The target was a nucleotidyltransferase domain protein from Prevotellaceae, with the sequence: MKKNPIIEAMHNKLYEIDPHAKAILFGSRARGTEHEGSDWDILILLDKPKVTLQDYDKYSYPLRELGWDIDETMNPILFSQKEWEENHYTLFNHNVTREGITI

The starting design was an 81-residue helical minibinder, with the sequence: MPGYYDLVEEAVNKFYERARPHELTDVRMYRDKLDKARREGAGKDTMVKLLRFAAKAVRHAGDEELVKEVREIKGKAKAAN

Structure prediction before any mutation:
Amino acid sequence: MKKNPIIEAMHNKLYEIDPHAKAILFGSRARGTEHEGSDWDILILLDKPKVTLQDYDKYSYPLRELGWDIDETMNPILFSQKEWEENHYTLFNHNVTREGITI
Amino acid sequence: MPGYYDLVEEAVNKFYERARPHELTDVRMYRDKLDKARREGAGKDTMVKLLRFAAKAVRHAGDEELVKEVREIKGKAKAAN
């Protein structure tokens, strides 16, 4: 996992932006069922009570730009840790919790 | 007759015009790349890439009419080559 240059690039970019944010790869790339051109689905958990529109500018835009630079389609999804815990009962939460890979 | 650049610009602008507030942040990066490409006269490879990325973003927005419109633009762009 740490040997994948795309995962390493995502980790380094996020660490530069916010070393306290946590990133979890999910979807086909985490399951190993991806095809060439599959999106990189990334859950970003922020250490704050609630995600704001400003957080999308801070976290989502730079990751999408990184994806552009390396010809990979990145799909960042933002939650705060509090919002993620409050949504523990959703199918989405269960799937990411089961299959997700911390990057 | 619209060239390849005009077709790509149409697709990006349609998505930008219809995006919700949080989606605007997600697609604004692609619009910035389009603006840069137009200023610098970027080649066809860059514009093909931009259309591909924009089309993927449109699918995530969940607007079925928009998906159809962008798919039609992609078809026109392919035929224009």

The site lay along a helical stretch of the target, where Leu53, Tyr56, Tyr61 and Trp68 offered nonpolar surface among the charged Asp57, Arg64 and Glu65. It extended onto loops bearing Asp39, Asp71 and Thr73 and a strand bearing Asn75. The binder's second helix ran along the helical stretch, while its third reached from target Trp68 across the loops.

All structures and effects described here were computational predictions, untested by experiment. Each variant was made from, and compared with, the working design, meaning the best design up to that point.

The methionine 29 to aspartate variant's predicted affinity for the target decreased sharply. Met29, in the binder's second helix, had rested against target Tyr61, Arg64 and Glu65, whereas the variant could not be placed reliably. A short, charged side chain probably covered this surface poorly and may have been repelled by target Glu65.

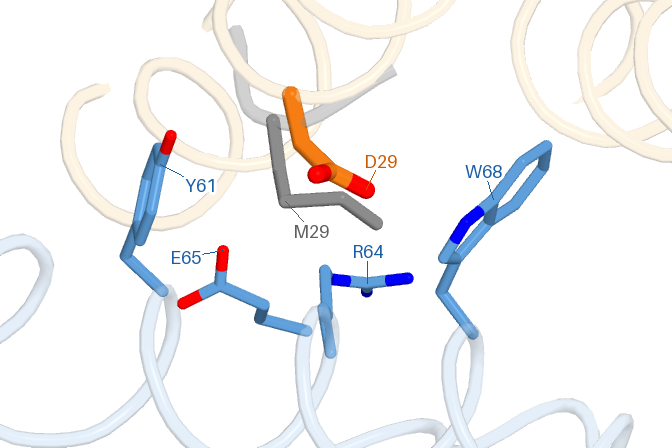
Methionine 29 to aspartate is overlaid on the earlier pose near target Tyr61, Arg64, Glu65 and Trp68, with the old side chain gray, the new one orange and target residues blue. Dashes in these pictures mark polar contacts in a single prediction; the text counts only contacts that most of the models share.

With arginine 28 to histidine, the modelled complex seemed just as tightly bound. Arg28, also in the second helix, had formed a salt bridge with target Asp57 and leaned on target Tyr61. Histidine only grazed them, and packing shifted around binder Tyr30 and Phe53. The salt bridge appeared dispensable, but with no gain the starting design was kept.

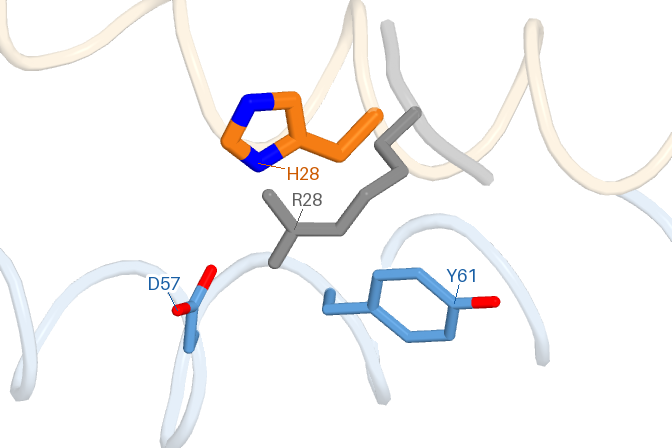
Arginine 28 to histidine is shown beside target Asp57 and Tyr61.

After arginine 28 to phenylalanine and tyrosine 30 to lysine, the binder was predicted to bind far more loosely. The original residues had made a salt bridge to target Asp57 and a hydrogen bond to target Arg64, respectively, and no dependable complex emerged for the variant. A lysine near that arginine could have been repulsive, although the two effects were not separated.

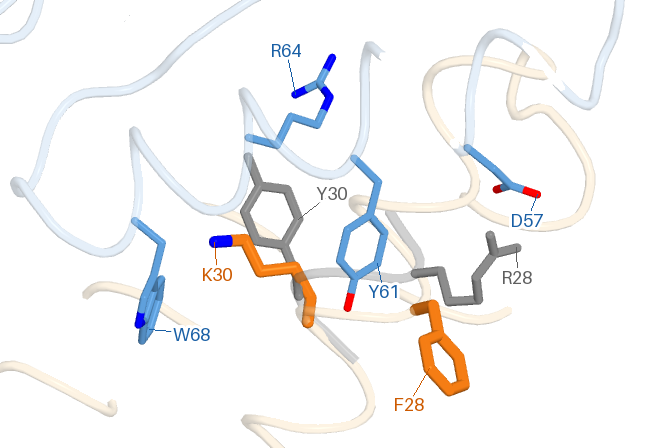
Arginine 28 to phenylalanine and tyrosine 30 to lysine are overlaid on the earlier pose, with target Asp57, Tyr61, Arg64 and Trp68.

Following histidine 22 to phenylalanine and methionine 29 to serine, the binder was expected to hold the target much less tightly. His22, in the second helix, had lain against target Tyr56, but the variant's placement was too uncertain to assign new contacts. Small, polar serine plausibly failed to replace the packing of Met29, though the phenylalanine may also have contributed.

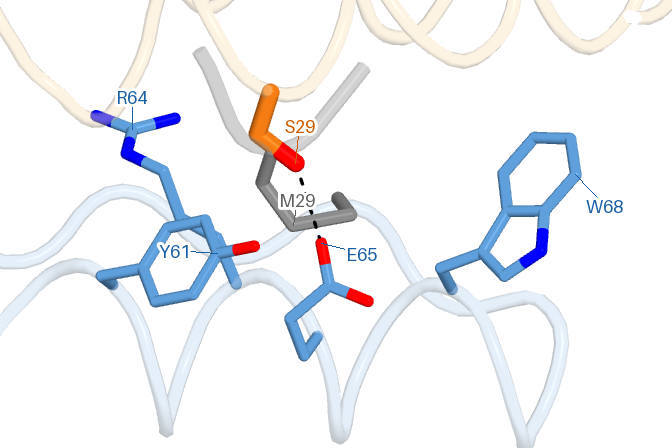
Methionine 29 to serine is shown with target Tyr61, Arg64, Glu65 and Trp68.

When methionine 29 to asparagine and arginine 52 to tyrosine were introduced, predicted binding held steady. The binder, however, sat differently. Asn29 now touched target Leu53 and hydrogen-bonded to target Asp57, while position 52, in the third helix, exchanged a salt bridge with target Asp71 for packing against target Trp68 and Thr73 and a hydrogen bond to the latter. The result therefore said little about asparagine in methionine's original site, and the pair was not kept.

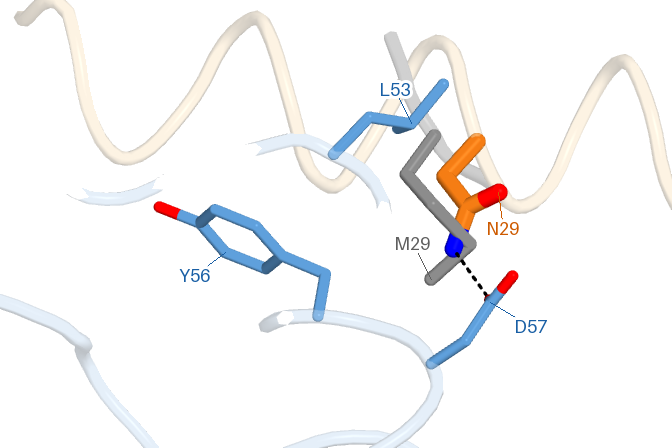
Methionine 29 to asparagine is shown with the old binder overlaid on the new pose, near target Leu53, Tyr56 and Asp57.

In comparison to the working design, the binder carrying lysine 49 to isoleucine and phenylalanine 53 to tyrosine showed a large loss of predicted affinity. Both third-helix residues had contacted target Trp68 and Asp71, and Lys49 had hydrogen-bonded to the tryptophan's backbone. The variant had no trustworthy bound arrangement. Isoleucine's side chain could not make that bond, and tyrosine's hydroxyl may have been hard to accommodate, so either could have been responsible.

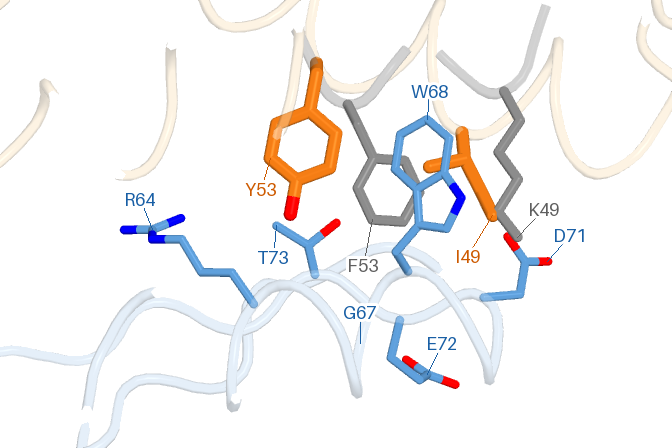
Phenylalanine 53 to tyrosine and lysine 49 to isoleucine are shown with target Arg64, Gly67, Trp68, Asp71, Glu72 and Thr73.

For the variant combining methionine 29 to phenylalanine and histidine 60 to asparagine, predicted affinity increased greatly. Phe29 kept the contacts with target Tyr61, Arg64 and Glu65 and also reached Trp68. In the binder's third helix, Asn60 preserved the hydrogen bond to target Asp39 and the contact with target Asn75, but no longer packed against the aspartate. A broad ring spanning the target's aromatic residues offered a plausible explanation, although neither substitution was tested alone. This became the working design.

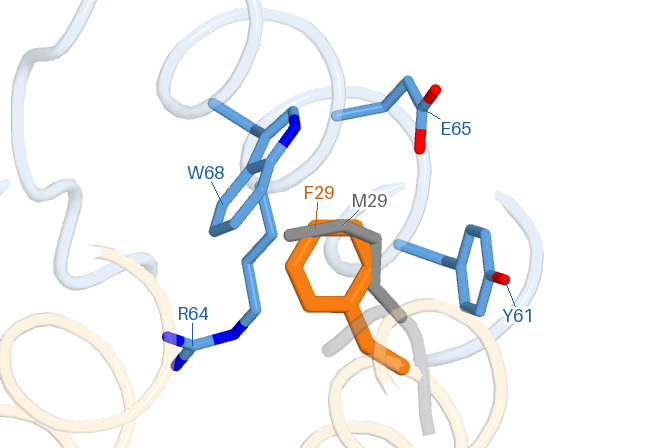
Methionine 29 to phenylalanine is shown among target Tyr61, Arg64, Glu65 and Trp68.

With valine 8 to alanine, the modelled complex seemed more tightly bound. Neither side chain at this first-helix position made lasting contact with the target, and binder Tyr30 lost its hydrogen bond to target Arg64, so the contacts did not explain the gain. Ala8 was carried forward.

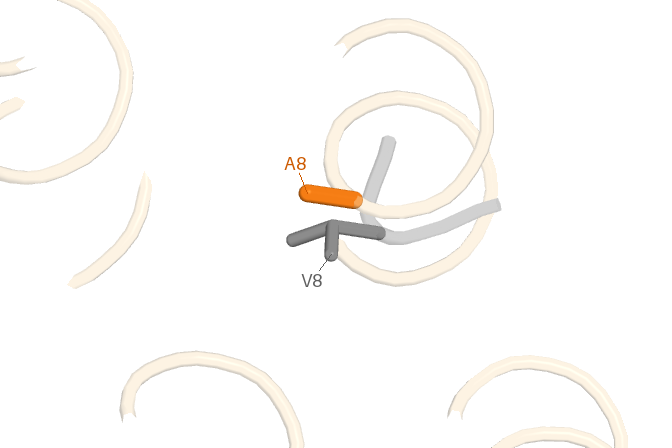
Valine 8 to alanine is shown with no target residue near enough to draw.

After alanine 57 to threonine, the binder was predicted to bind tighter. Ala57, in the third helix, had scarcely reached target Arg64, whereas threonine pressed against it and formed a hydrogen bond. The added methyl and hydroxyl groups apparently suited an arginine, with its nonpolar stem and polar tip. Thr57 joined the working design.

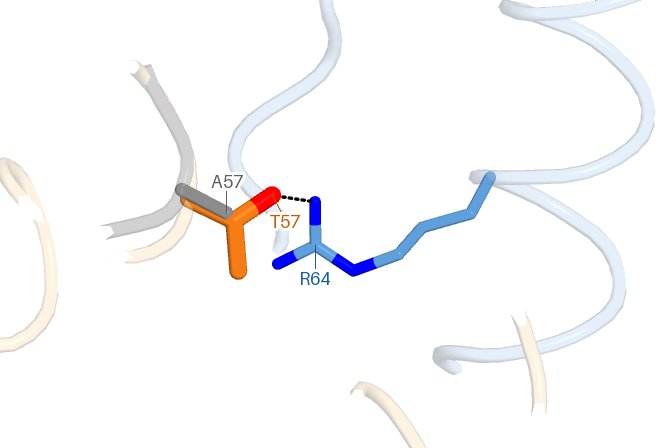
Alanine 57 to threonine is shown beside target Arg64.

Following arginine 52 to histidine, the binder was expected to bind as tightly as the working design, which was retained. The salt bridge to target Asp71 disappeared, and histidine merely brushed target Thr73. Binder Lys49 paired with the aspartate instead, which may have compensated.

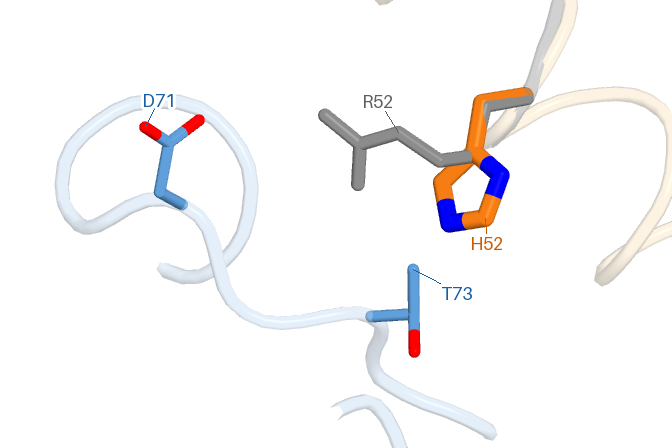
Arginine 52 to histidine is shown with target Asp71 and Thr73.

When threonine 25 to serine was introduced, computed binding held steady. Thr25, in the second helix, had packed against target Tyr56, Asp57 and Tyr61 and hydrogen-bonded to the aspartate. Serine kept that bond and the Tyr56 contact, and added a bond to that tyrosine's backbone, perhaps offsetting the lost packing. Threonine stayed.

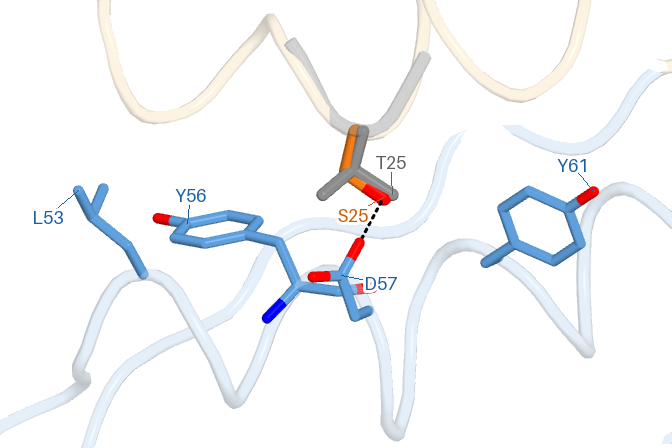
Threonine 25 to serine is shown with target Leu53, Tyr56, Asp57 and Tyr61.

Compared with the working design, the binder carrying glycine 75 to alanine and alanine 79 to lysine showed essentially no change in predicted affinity. Both positions lay in the fourth helix, without persistent target contact before or after, and neither substitution was adopted.

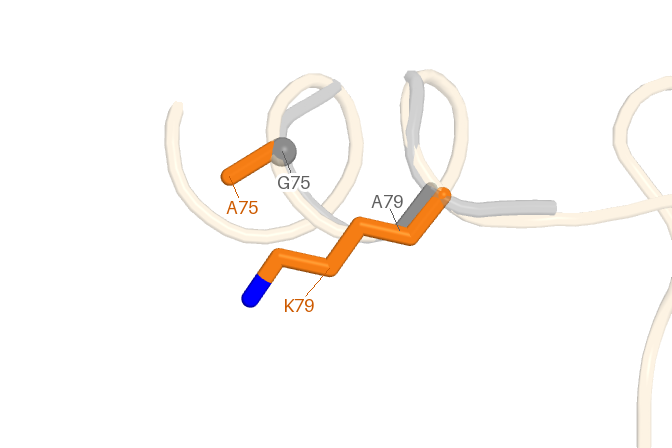
Glycine 75 to alanine and alanine 79 to lysine are shown with no target residue close enough to draw.

The arginine 59 to leucine variant's predicted affinity was maintained. Arg59, in the third helix, had formed a salt bridge with target Asp39, while leucine found no stable partner. Binder Lys56 and Asn60 also engaged that aspartate, possibly making the bridge redundant. The working design was unchanged.

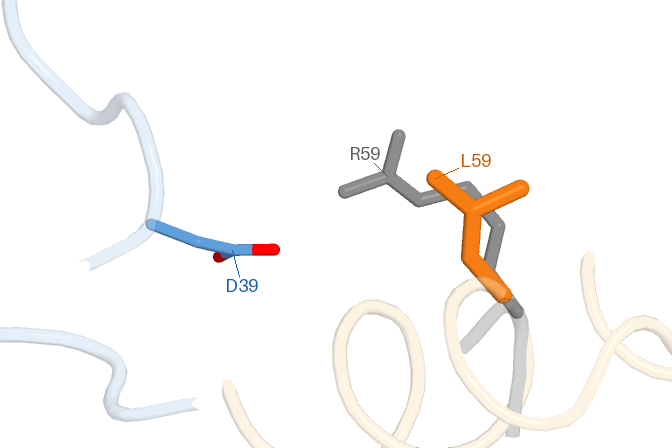
Arginine 59 to leucine is shown beside target Asp39.

With threonine 25 to tyrosine, the modelled complex seemed about as tightly bound. The ring lay against target Tyr56, Ser60 and Tyr61, and a hydrogen bond to target Arg64 replaced the one to Asp57, while binder Asp26 stopped packing against the arginine. Gains and losses seemed to cancel, and tyrosine was not kept.

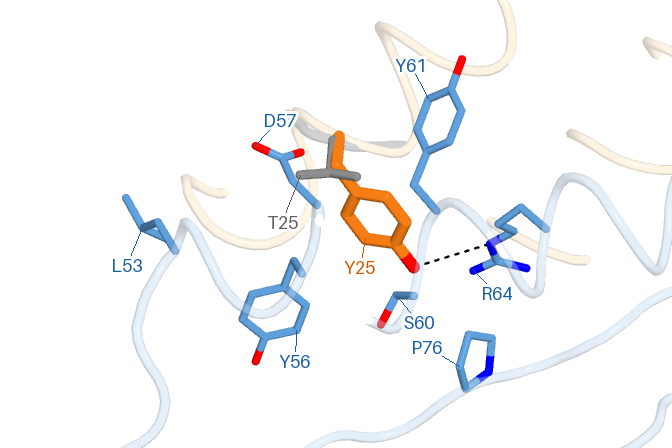
Threonine 25 to tyrosine is shown among target residues including Tyr56, Asp57, Ser60, Tyr61 and Arg64.

After proline 21 to valine and lysine 49 to isoleucine, the binder was predicted to bind much more loosely. Valine, in the second helix, preserved proline's contact with target Leu53. Ile49 still touched target Trp68 but lacked the hydrogen bond to its backbone, and binder Thr46 lost its packing there. Both variants containing Ile49 had thus fared badly, casting suspicion on it without isolating it.

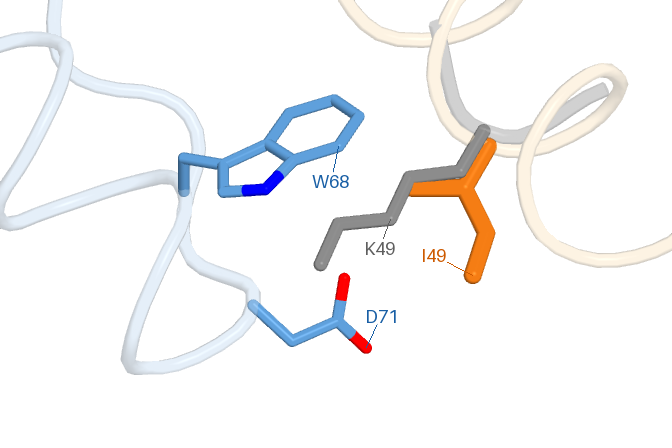
Lysine 49 to isoleucine is shown with target Trp68 and Asp71.

Following aspartate 26 to asparagine, the binder was expected to bind as tightly as before. This second-helix position traded its salt bridge and packing with target Arg64 for a hydrogen bond, and binder Thr25 and Thr57 lost some packing. A neutral polar partner for the arginine seemed sufficient, though Asp26 remained.

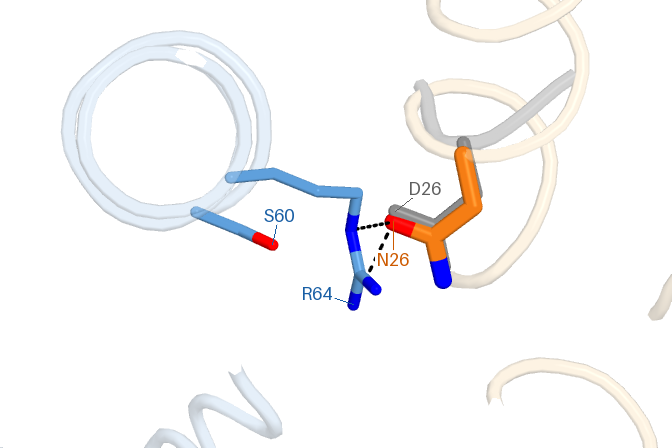
Aspartate 26 to asparagine is shown with target Ser60 and Arg64.

When arginine 28 to valine and phenylalanine 29 to lysine were introduced, predicted binding declined steeply, and no reliable complex was obtained. The substitutions removed the charge that had paired with target Asp57 and the ring that had spanned target Tyr61 and Trp68. Since position 28 had tolerated histidine, lysine at 29 was the likelier cause, but valine could not be excluded.

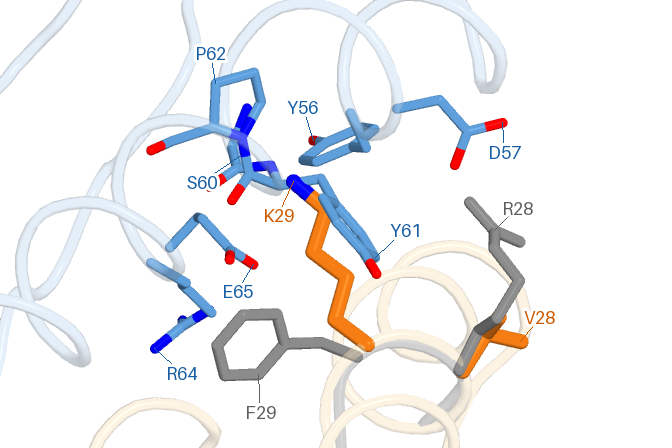
Phenylalanine 29 to lysine and arginine 28 to valine are overlaid on the earlier pose, near target residues including Asp57, Tyr61, Arg64 and Glu65.

Relative to the working design, the binder carrying arginine 52 to alanine showed no appreciable change in computed affinity. Alanine made no sustained target contact, and binder Phe53 lost its packing against target Gly67. Binder Lys49 again took over the salt bridge to target Asp71, suggesting why the arginine was replaceable. The substitution was not carried forward.

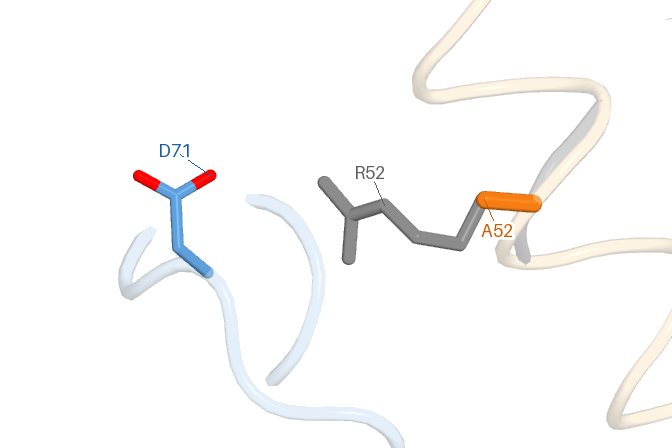
Arginine 52 to alanine is shown beside target Asp71.

The histidine 22 to methionine variant's predicted affinity was maintained. Methionine rested on target Tyr56 as histidine had, so this contact apparently did not require a ring. His22 was retained.

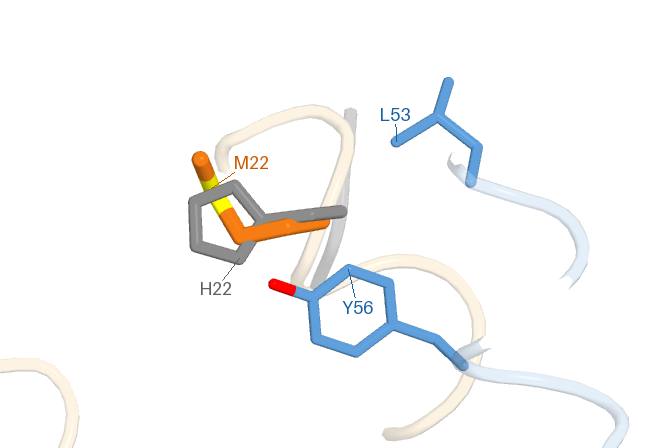
Histidine 22 to methionine is shown with target Leu53 and Tyr56.

The best design overall combined valine 8 to alanine, methionine 29 to phenylalanine, alanine 57 to threonine and histidine 60 to asparagine, and was predicted to bind far more tightly than the start.

Its sequence was: MPGYYDLAEEAVNKFYERARPHELTDVRFYRDKLDKARREGAGKDTMVKLLRFAAKTVRNAGDEELVKEVREIKGKAKAAN

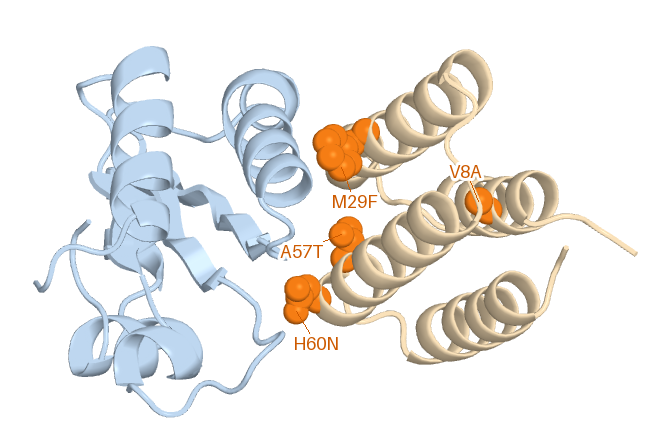
The whole final complex is shown with the target pale blue, the binder pale orange and the side chains that differ from the start as orange spheres.

Taken together, the predictions favored a binder whose second and third helices covered the target from Tyr61 to Trp68. They favored a large nonpolar side chain at binder position 29, best as phenylalanine accompanied by Asn60, and a small hydrogen-bonding threonine at 57 facing target Arg64. Binder Lys49 and Phe53 appeared worth preserving against target Trp68, although that evidence came from paired substitutions. Away from the interface, alanine was preferred to valine at position 8 for reasons that remained unclear.

Binder positions 22, 25 and 26 accepted alternatives that kept some packing or hydrogen bonding, and the salt bridges from 28, 52 and 59 could each be given up singly. The predictions argued against charged or small polar residues at 29, where asparagine held level only alongside Tyr52 and in a different pose. They also disfavored Phe28 combined with Lys30, and Ile49 combined with either Val21 or Tyr53.